Interviewer: The target is a carrier domain-containing protein from Burkholderiales: MSTTTFEAVADLLNTKFDVPRENIQLQAELQSLGLDSLMLMEFVFAVEDKFAVRIPEENLDPRQAHLTLADLCRAVDGCQAPGATLAAAA

The starting nanobody, numbered sequentially along its chain, is: EVQLVESGGGLVQPGGSLRLSCAASGSGFRNAIMAWYRQAPGKGRELVAGIFSYGSTDYADSVKGRFTISRDNAKNTLYLQMNSLRPEDTAVYYCAFLVVNYVLRTYGLYWGQGTLVTVSS

Predicted starting complex, target first:
């Protein structure tokens, strides 16, 4: 898991969604961030845009209980799998 | 971009009904996530009802069983049917559309200007 991913997600939450920095922890559940259901969906789309990824909905329904920022960061890192991934080459 | 215009607000007696409409124009309507919010005087804006992915709906506990959200894709219009209205439902009601285009890798959250609902004797 990349700490760079968490830092970028944390900055996004703080600057665009006005989540206080003290509430932005890896173990924090998405539903504890003070965002309603529509804002959580907007947040997920903002993350996908930031990292140029598409996160499968089976791995990321932000309305699910107990889904954490660590889970989100892991999903993002999984979409950016290390190594010689040249999907755009085809 | 999407332009949103709410209508259907007004003054109504407790126990009455209103139907709010939100007409959408411009590009990007099709598979938007759609919601109604309200803001009472001196309070924050709260989610009232939403239509989310795969057509699922969600309602604030305070309106469940009284309000129904629906959409008409042919008319690009979102509705909120409000029944059994109470004084605490008095607020400015806003529609909100979250439009995503995965091909262009863009998304946008759009708001209407609001329509006032007053529930009073």
């Amino acid at each position: 898991m990349s700490t760079t991913t968490f830092e970028a997600v944390a900055d996004l939450l703080n600057t665009k969604f006005d989540v206080p920095r003290e509430n932005i922890q890896l173990q924090a559940e998405l539903q504890s961030l003070g965002l309603d259901s529509l804002m959580l969906m907007e947040f997920v789309f903002a993350v996908e845009d930031k990292f140029a990824v598409r996160i499968p909905e089976e791995n990321l329904d932000p309305r699910q209980a107990h889904l954490t920022l660590a889970d989100l960061c892991r999903a993002v890192d999984g979409c950016q799998a290390p190594g010689a991934t040249l999907a755009a080459a085809a | 971009e999407v332009q949103l215009v709410e209508s259907g607000g007004g003054l109504v007696q407790p126990g009455g009904s209103l139907r709010l409409s939100c007409a959408a124009s411009g590009s990007g309507f099709r598979n938007a996530i759609m919601a109604w919010y309200r803001q009472a005087p001196g309070k924050g804006r709260e989610l009232v009802a939403g239509i989310f992915s795969y057509g699922s709906t969600d309602y604030a506990d305070s309106v469940k069983g009284r309000f129904t959200i629906s959409r008409d894709n042919a008319k690009n219009t979102l509705y909120l049917q409000m029944n059994s209205l109470r004084p605490e439902d008095t607020a400015v009601y806003y529609c909100a559309f979250l439009v995503v285009n995965y091909v262009l890798r863009t998304y946008g959250l759009y708001w209407g200007q609001g329509t006032l609902v007053t529930v009073s004797s």

Designer: The structures and binding effects may be plausible, but all are computed rather than measured.

Interviewer: What does R105V do in the binder's CDR3 loop?

Designer: It is predicted to be very harmful. Arg105 rests against the target's Ala52, and with valine there the nanobody has no reliable placement on the target. The shorter side chain may give up that contact, though this hardly explains so large an effect. The starting sequence remains the working design.

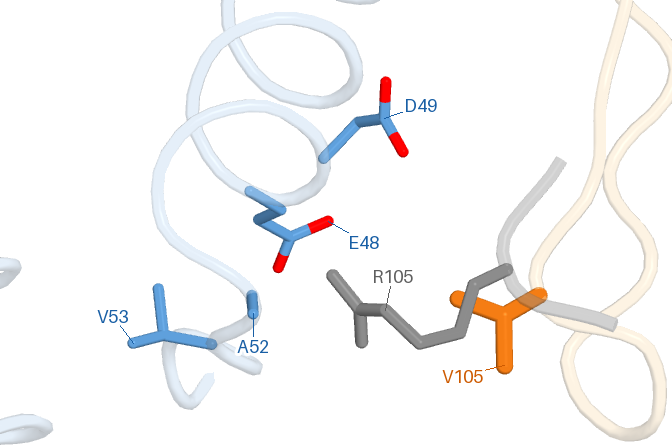
R105V is overlaid on the earlier pose near target Glu48, Asp49, Ala52 and Val53, with the old side chain gray, the new one orange and target residues blue. The close-ups each come from a single predicted structure, whose polar contacts are dashed; the text goes by what most predictions agree on, which may be fewer bonds.

Interviewer: And D58T, in CDR2?

Designer: This swap is also predicted to be very harmful. The binder's Asp58 only grazes target Ser37, yet the threonine mutant has no convincing bound position. Losing the negative charge or adding a branch near the backbone could matter, but the contacts do not settle it.

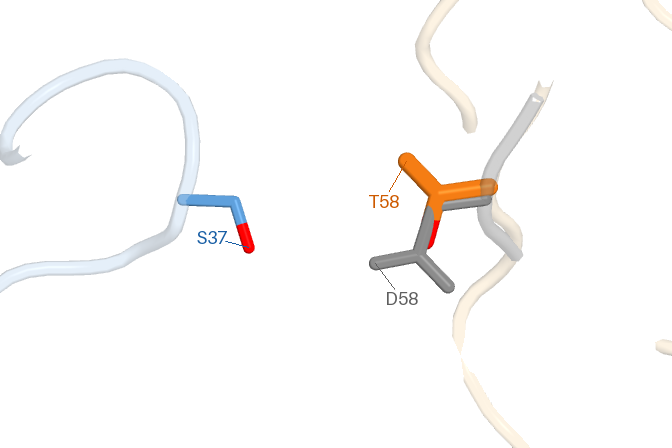
D58T is laid onto the earlier pose beside target Ser37.

Interviewer: What about D58L/L109E, which spans CDR2 and CDR3?

Designer: The pair is predicted to be severely harmful. Besides removing the acid near target Ser37, it puts a charge where Leu109 lies against target Leu38 and Glu42. Glutamate would plausibly suit neither a greasy neighbour nor another acid, but there is no trustworthy structure to check, and the swaps cannot be separated.

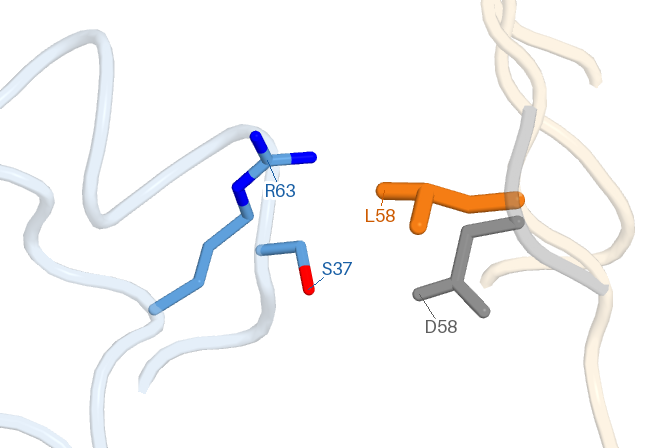
D58L is superimposed on the earlier pose with target Ser37 and Arg63.

Interviewer: How does Y102L fare in CDR3?

Designer: It is predicted to be harmful, though less drastically. Tyr102 lies against target Arg54, and the mutant's placement is uncertain. An aromatic ring offers arginine a broad, electron-rich face, which leucine probably cannot replace.

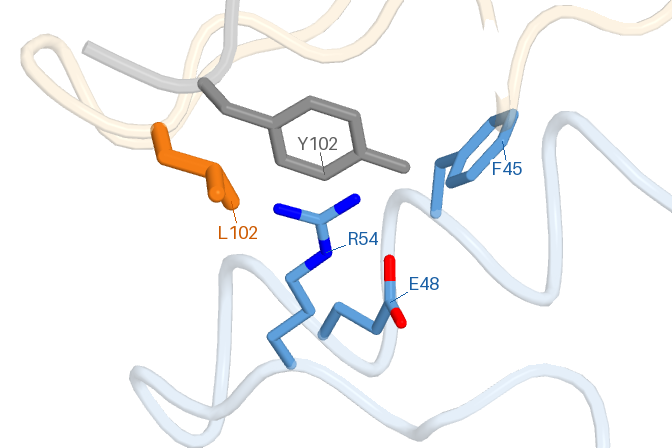
Y102L is shown with target Phe45, Glu48 and Arg54.

Interviewer: Back in CDR2, what happens with D58E?

Designer: That one is predicted to be helpful. Where aspartate barely reaches target Ser37, Glu58 forms a hydrogen bond to it. Glutamate keeps the charge that threonine and leucine remove, and its extra carbon probably gives an easier reach. Although binder Tyr107 loses contact with target Asp49, this mutant becomes the working design.

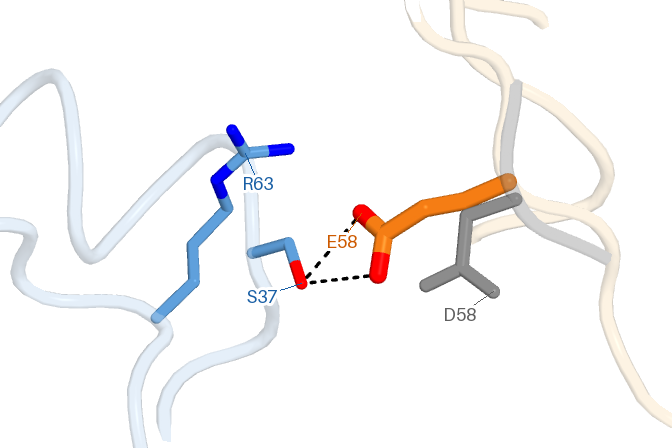
D58E appears alongside target Ser37 and Arg63.

Interviewer: What comes of A35Q/Y107M/L109V, in CDR1 and CDR3?

Designer: Together they are predicted to be very harmful, leaving no dependable bound structure. In the working design, Ala35 brushes target Leu38, Tyr107 covers the target's helical Glu42, Phe45 and Ala46, and Leu109 meets its Leu38, Met39 and Glu42. Losing the ring and shortening the leucine may thin this packing, while glutamine may crowd it. No single swap can be blamed.

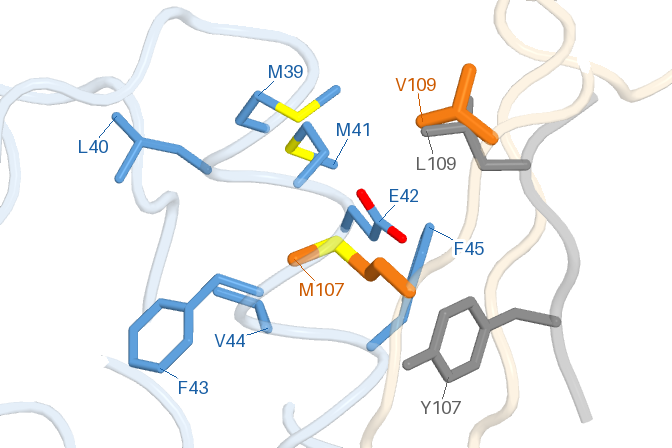
Y107M/L109V is overlaid on the earlier pose along target residues Met39 to Phe45.

Interviewer: And S53R/V100R/R105V, across CDR2 and CDR3?

Designer: This combination is predicted to be helpful, and all three swaps enter the working design. Arg100 keeps valine's contact with target Phe45 and adds salt bridges to target Glu48 and Asp49. Arginine seems well suited, with a hydrocarbon stem for the ring and a positive tip for the acids. Arg53 settles against target Glu57, which serine only skims.

Val105 gives up arginine's contacts with target Ala52 and Val53, including a backbone hydrogen bond, and just brushes Asp49. Since R105V alone is predicted to be very harmful in the starting design, the new contacts may be compensating for it.

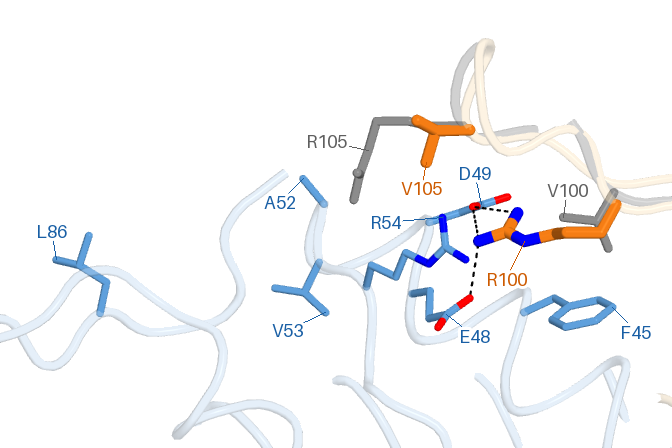
V100R/R105V is shown with target residues including Phe45, Glu48, Asp49, Ala52 and Val53.

Interviewer: What is the effect of M34K/Y54Q, in CDR1 and CDR2?

Designer: It is predicted to be helpful, so both swaps are carried forward. The contacts say little about why. Binder position 34 has no steady contact with the target before or after, and Gln54 hydrogen-bonds to target Glu57 just as tyrosine does. Elsewhere, Arg53 gains contact with target Met41, while Leu109 loses target Glu42.

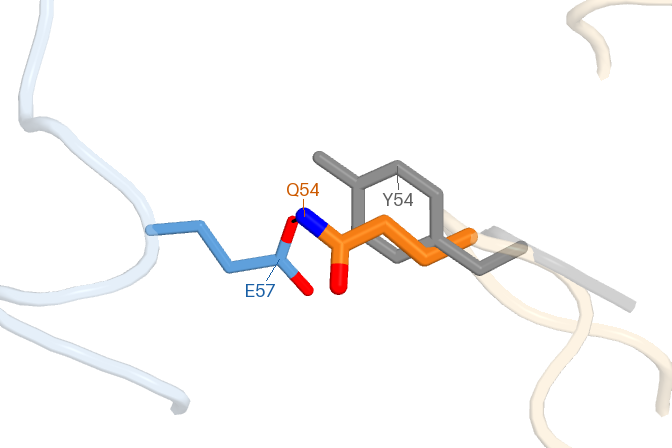
Y54Q is drawn next to target Glu57.

Interviewer: How about R100H/V105K/L109I, all in CDR3?

Designer: This mutant is predicted to be harmful. His100 still touches target Phe45, but offers Glu48 and Asp49 hydrogen bonds in place of salt bridges, and a mostly neutral histidine may serve those acids less well. Lys105 hardly reaches the target. Ile109 adds target Met39 and Glu42 to its Leu38 contact, while binder Phe52 loses target Ser37 and Leu38. With so much shifting, the lost charge is only one candidate cause.

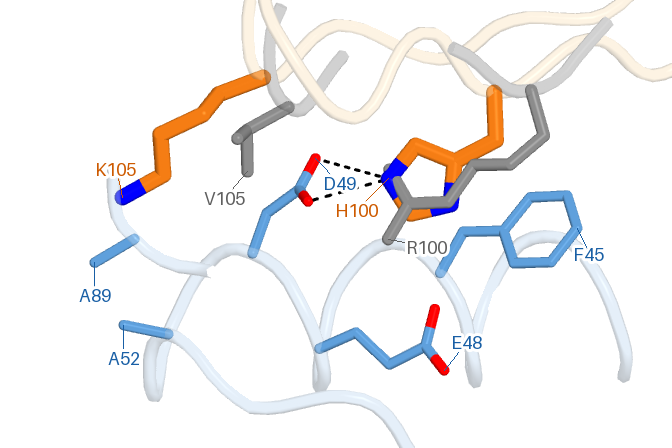
R100H/V105K appears with target Phe45, Glu48, Asp49, Ala52 and Ala89.

Interviewer: What does F52Y/R53N/Y102V do across CDR2 and CDR3?

Designer: It is predicted to be strongly harmful. Phe52 nestles among the target's Ser37, Leu38, Met41 and Arg63, whereas tyrosine keeps only Arg63, perhaps because its hydroxyl fits poorly in a partly greasy site. Asn53 loses arginine's contact with target Met41 and its salt bridge to Glu57. Val102 gives up a hydrogen bond to target Glu48 and scarcely meets Arg54. Any of these losses could contribute.

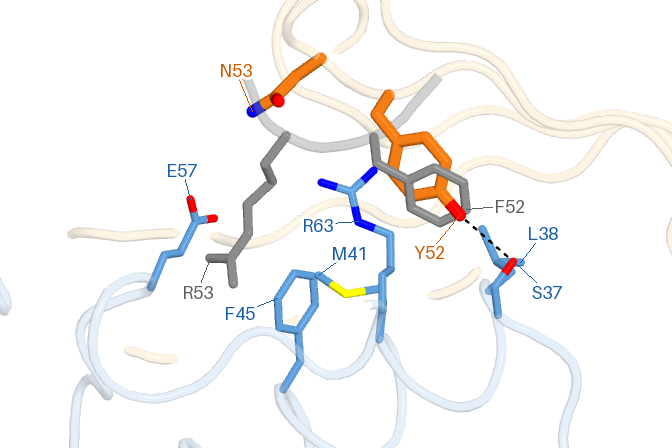
F52Y/R53N is shown among target Ser37, Leu38, Met41, Phe45, Glu57 and Arg63.

Interviewer: And S56D by itself, in CDR2?

Designer: The swap is predicted to be harmless, with no real gain. Serine's hydrogen bond to target Arg63 becomes a salt bridge, but Phe52 loses target Leu38 and Arg53 loses target Met41. Those changes may cancel out, and the working design keeps Ser56.

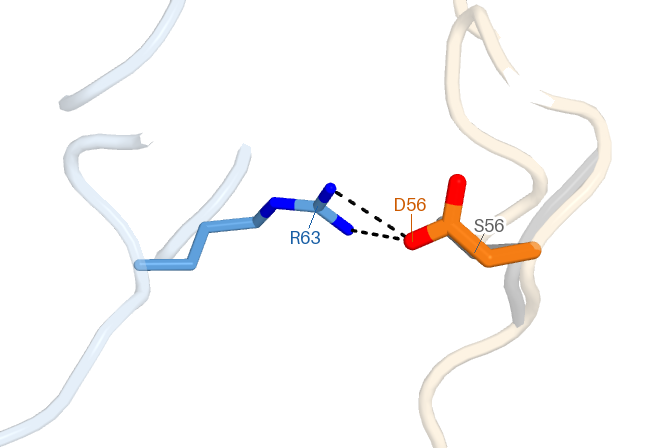
S56D is drawn beside target Arg63.

Interviewer: Where does I33G/R100N, in CDR1 and CDR3, come out?

Designer: It is predicted to be very harmful, with no credible docking position. Ile33 lies on target Met41 and Phe45, and glycine has no side chain to cover them. Asparagine is shorter than Arg100 and cannot form its salt bridges. The pair probably weakens both the hydrophobic and the charged contacts around target Phe45.

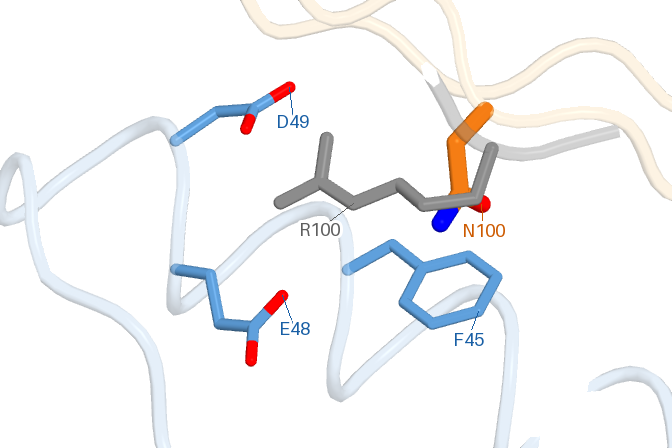
R100N is laid onto the earlier pose near target Phe45, Glu48 and Asp49.

Interviewer: What about Q54Y/Y102L?

Designer: These two are predicted to be harmful. Back as tyrosine, binder position 54 touches target Glu57 without glutamine's hydrogen bond. Leu102 loses the hydrogen bond to target Glu48 and barely reaches Arg54. That agrees with Y102L alone and suggests a preference for tyrosine at 102, though the other swap may contribute.

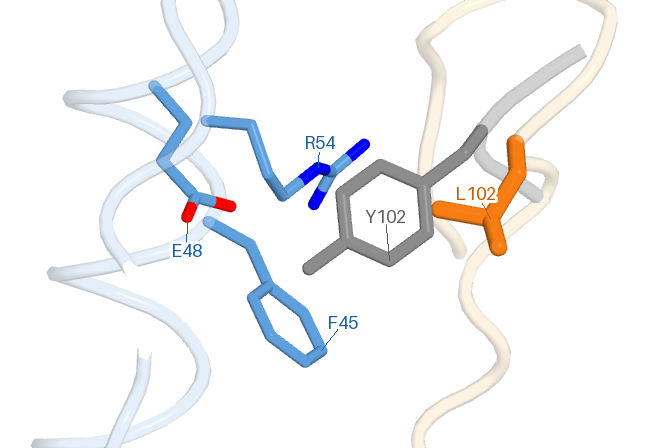
Y102L is pictured with target Phe45, Glu48 and Arg54.

Interviewer: How does Q54G/E58D/Y107R compare with the working design?

Designer: It is predicted to be severely harmful. Gly54 loses the hydrogen bond to target Glu57. Asp58 still bonds to target Ser37, but lacks the salt bridge to Arg63 that Glu58 makes in the working design. Arg107 finds no steady partner, whereas tyrosine hydrogen-bonds to target Lys16 and covers Glu42, Phase45 and Ala46. A positive charge may be unwelcome near that lysine, though this mutant does not isolate it.

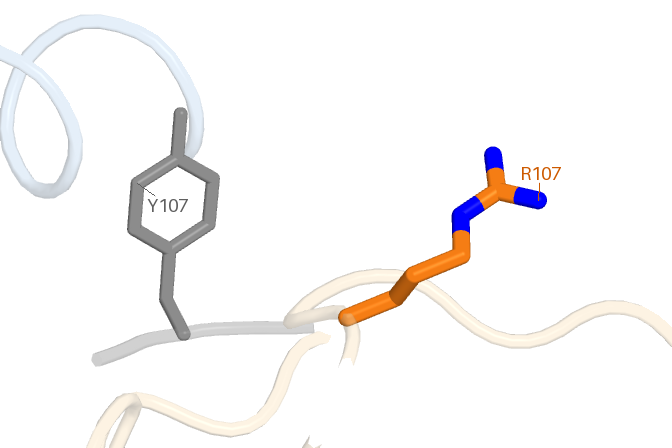
Y107R is shown with the old binder laid onto the new pose and no target residue close enough to draw.

Interviewer: And F52T/Q54Y, both in CDR2?

Designer: This pair, too, is predicted to be very harmful. Thr52 keeps none of phenylalanine's steady contacts, and Tyr54 only grazes target Glu57. Their neighbours suffer as well: Arg53 no longer rests on target Met41 and Glu57, and Ser56 loses its hydrogen bond to target Arg63. The phenyl ring may help seat the whole loop.

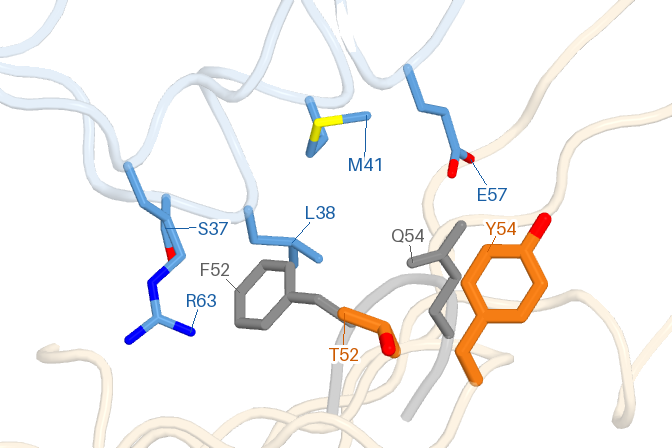
F52T/Q54Y appears among target Ser37, Leu38, Met41, Glu57 and Arg63.

Interviewer: What happens with E58D/R100V/Y107R?

Designer: The mutant is predicted to be highly harmful and cannot be placed with confidence. It shortens the acid that reaches target Arg63, removes the charge paired with target Glu48 and Asp49, and replaces the ring lying on the target's helix. How much each loss matters is unresolved.

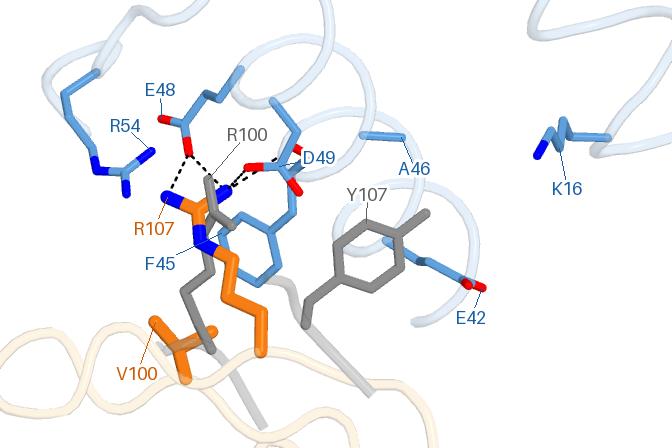
R100V/Y107R is shown with target Lys16, Glu42, Phe45, Ala46, Glu48, Asp49 and Arg54.

Interviewer: Which design is best overall?

Designer: The working design carrying M34K/S53R/Y54Q/D58E/V100R/R105V. It is predicted to be far better than the start, with moderate confidence in its modelled interface. Its sequence is: EVQLVESGGGLVQPGGSLRLSCAASGSGFRNAIKAWYRQAPGKGRELVAGIFRQGSTEYADSVKGRFTISRDNAKNTLYLQMNSLRPEDTAVYYCAFLVRNYVLVTYGLYWGQGTLVTVSS

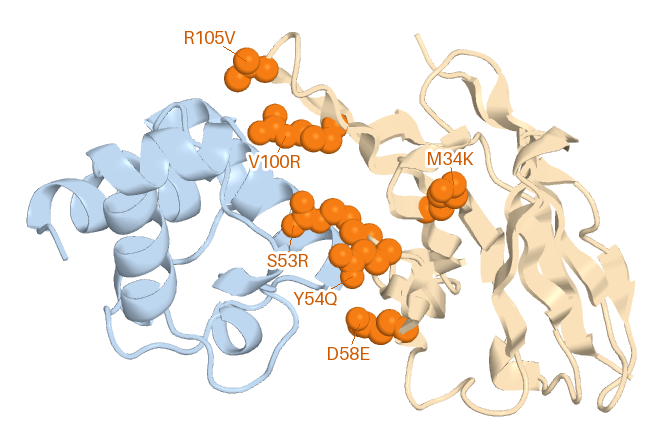
The final complex has the target in pale blue and the binder in pale orange, with side chains that differ from the start as orange spheres.

Interviewer: So what does this target want from a binder?

Designer: The predictions favor hydrophobic cover for the target's helical Leu38, Met41 and Phe45, supplied by binder Ile33, Phe52, Leu98, Tyr107 and Leu109. The framework's Tyr37 and Leu47 meet target Asp36, though no mutant tests them or Leu98.

Around that patch, they favor long side chains of complementary charge: Glu58 for target Ser37 and Arg63, Arg100 for target Glu48 and Asp49, and Arg53 for target Glu57. Tyr102 supplies a ring for target Arg54 and a hydrogen bond to Glu48, while binder Gln54 and Ser56 add polar contacts. The preferences at 58 and 102 have support from single swaps, whereas most others are inferred from combinations.

The predictions argue against removing the acid at 58, trading away the rings at 52, 102 and 107, or combinations that add a hydroxyl at 52, strip the side chain at 33 or neutralize 100. Valine at 105 looks acceptable only alongside other changes, and an extra salt bridge, as at 56, need not improve predicted binding.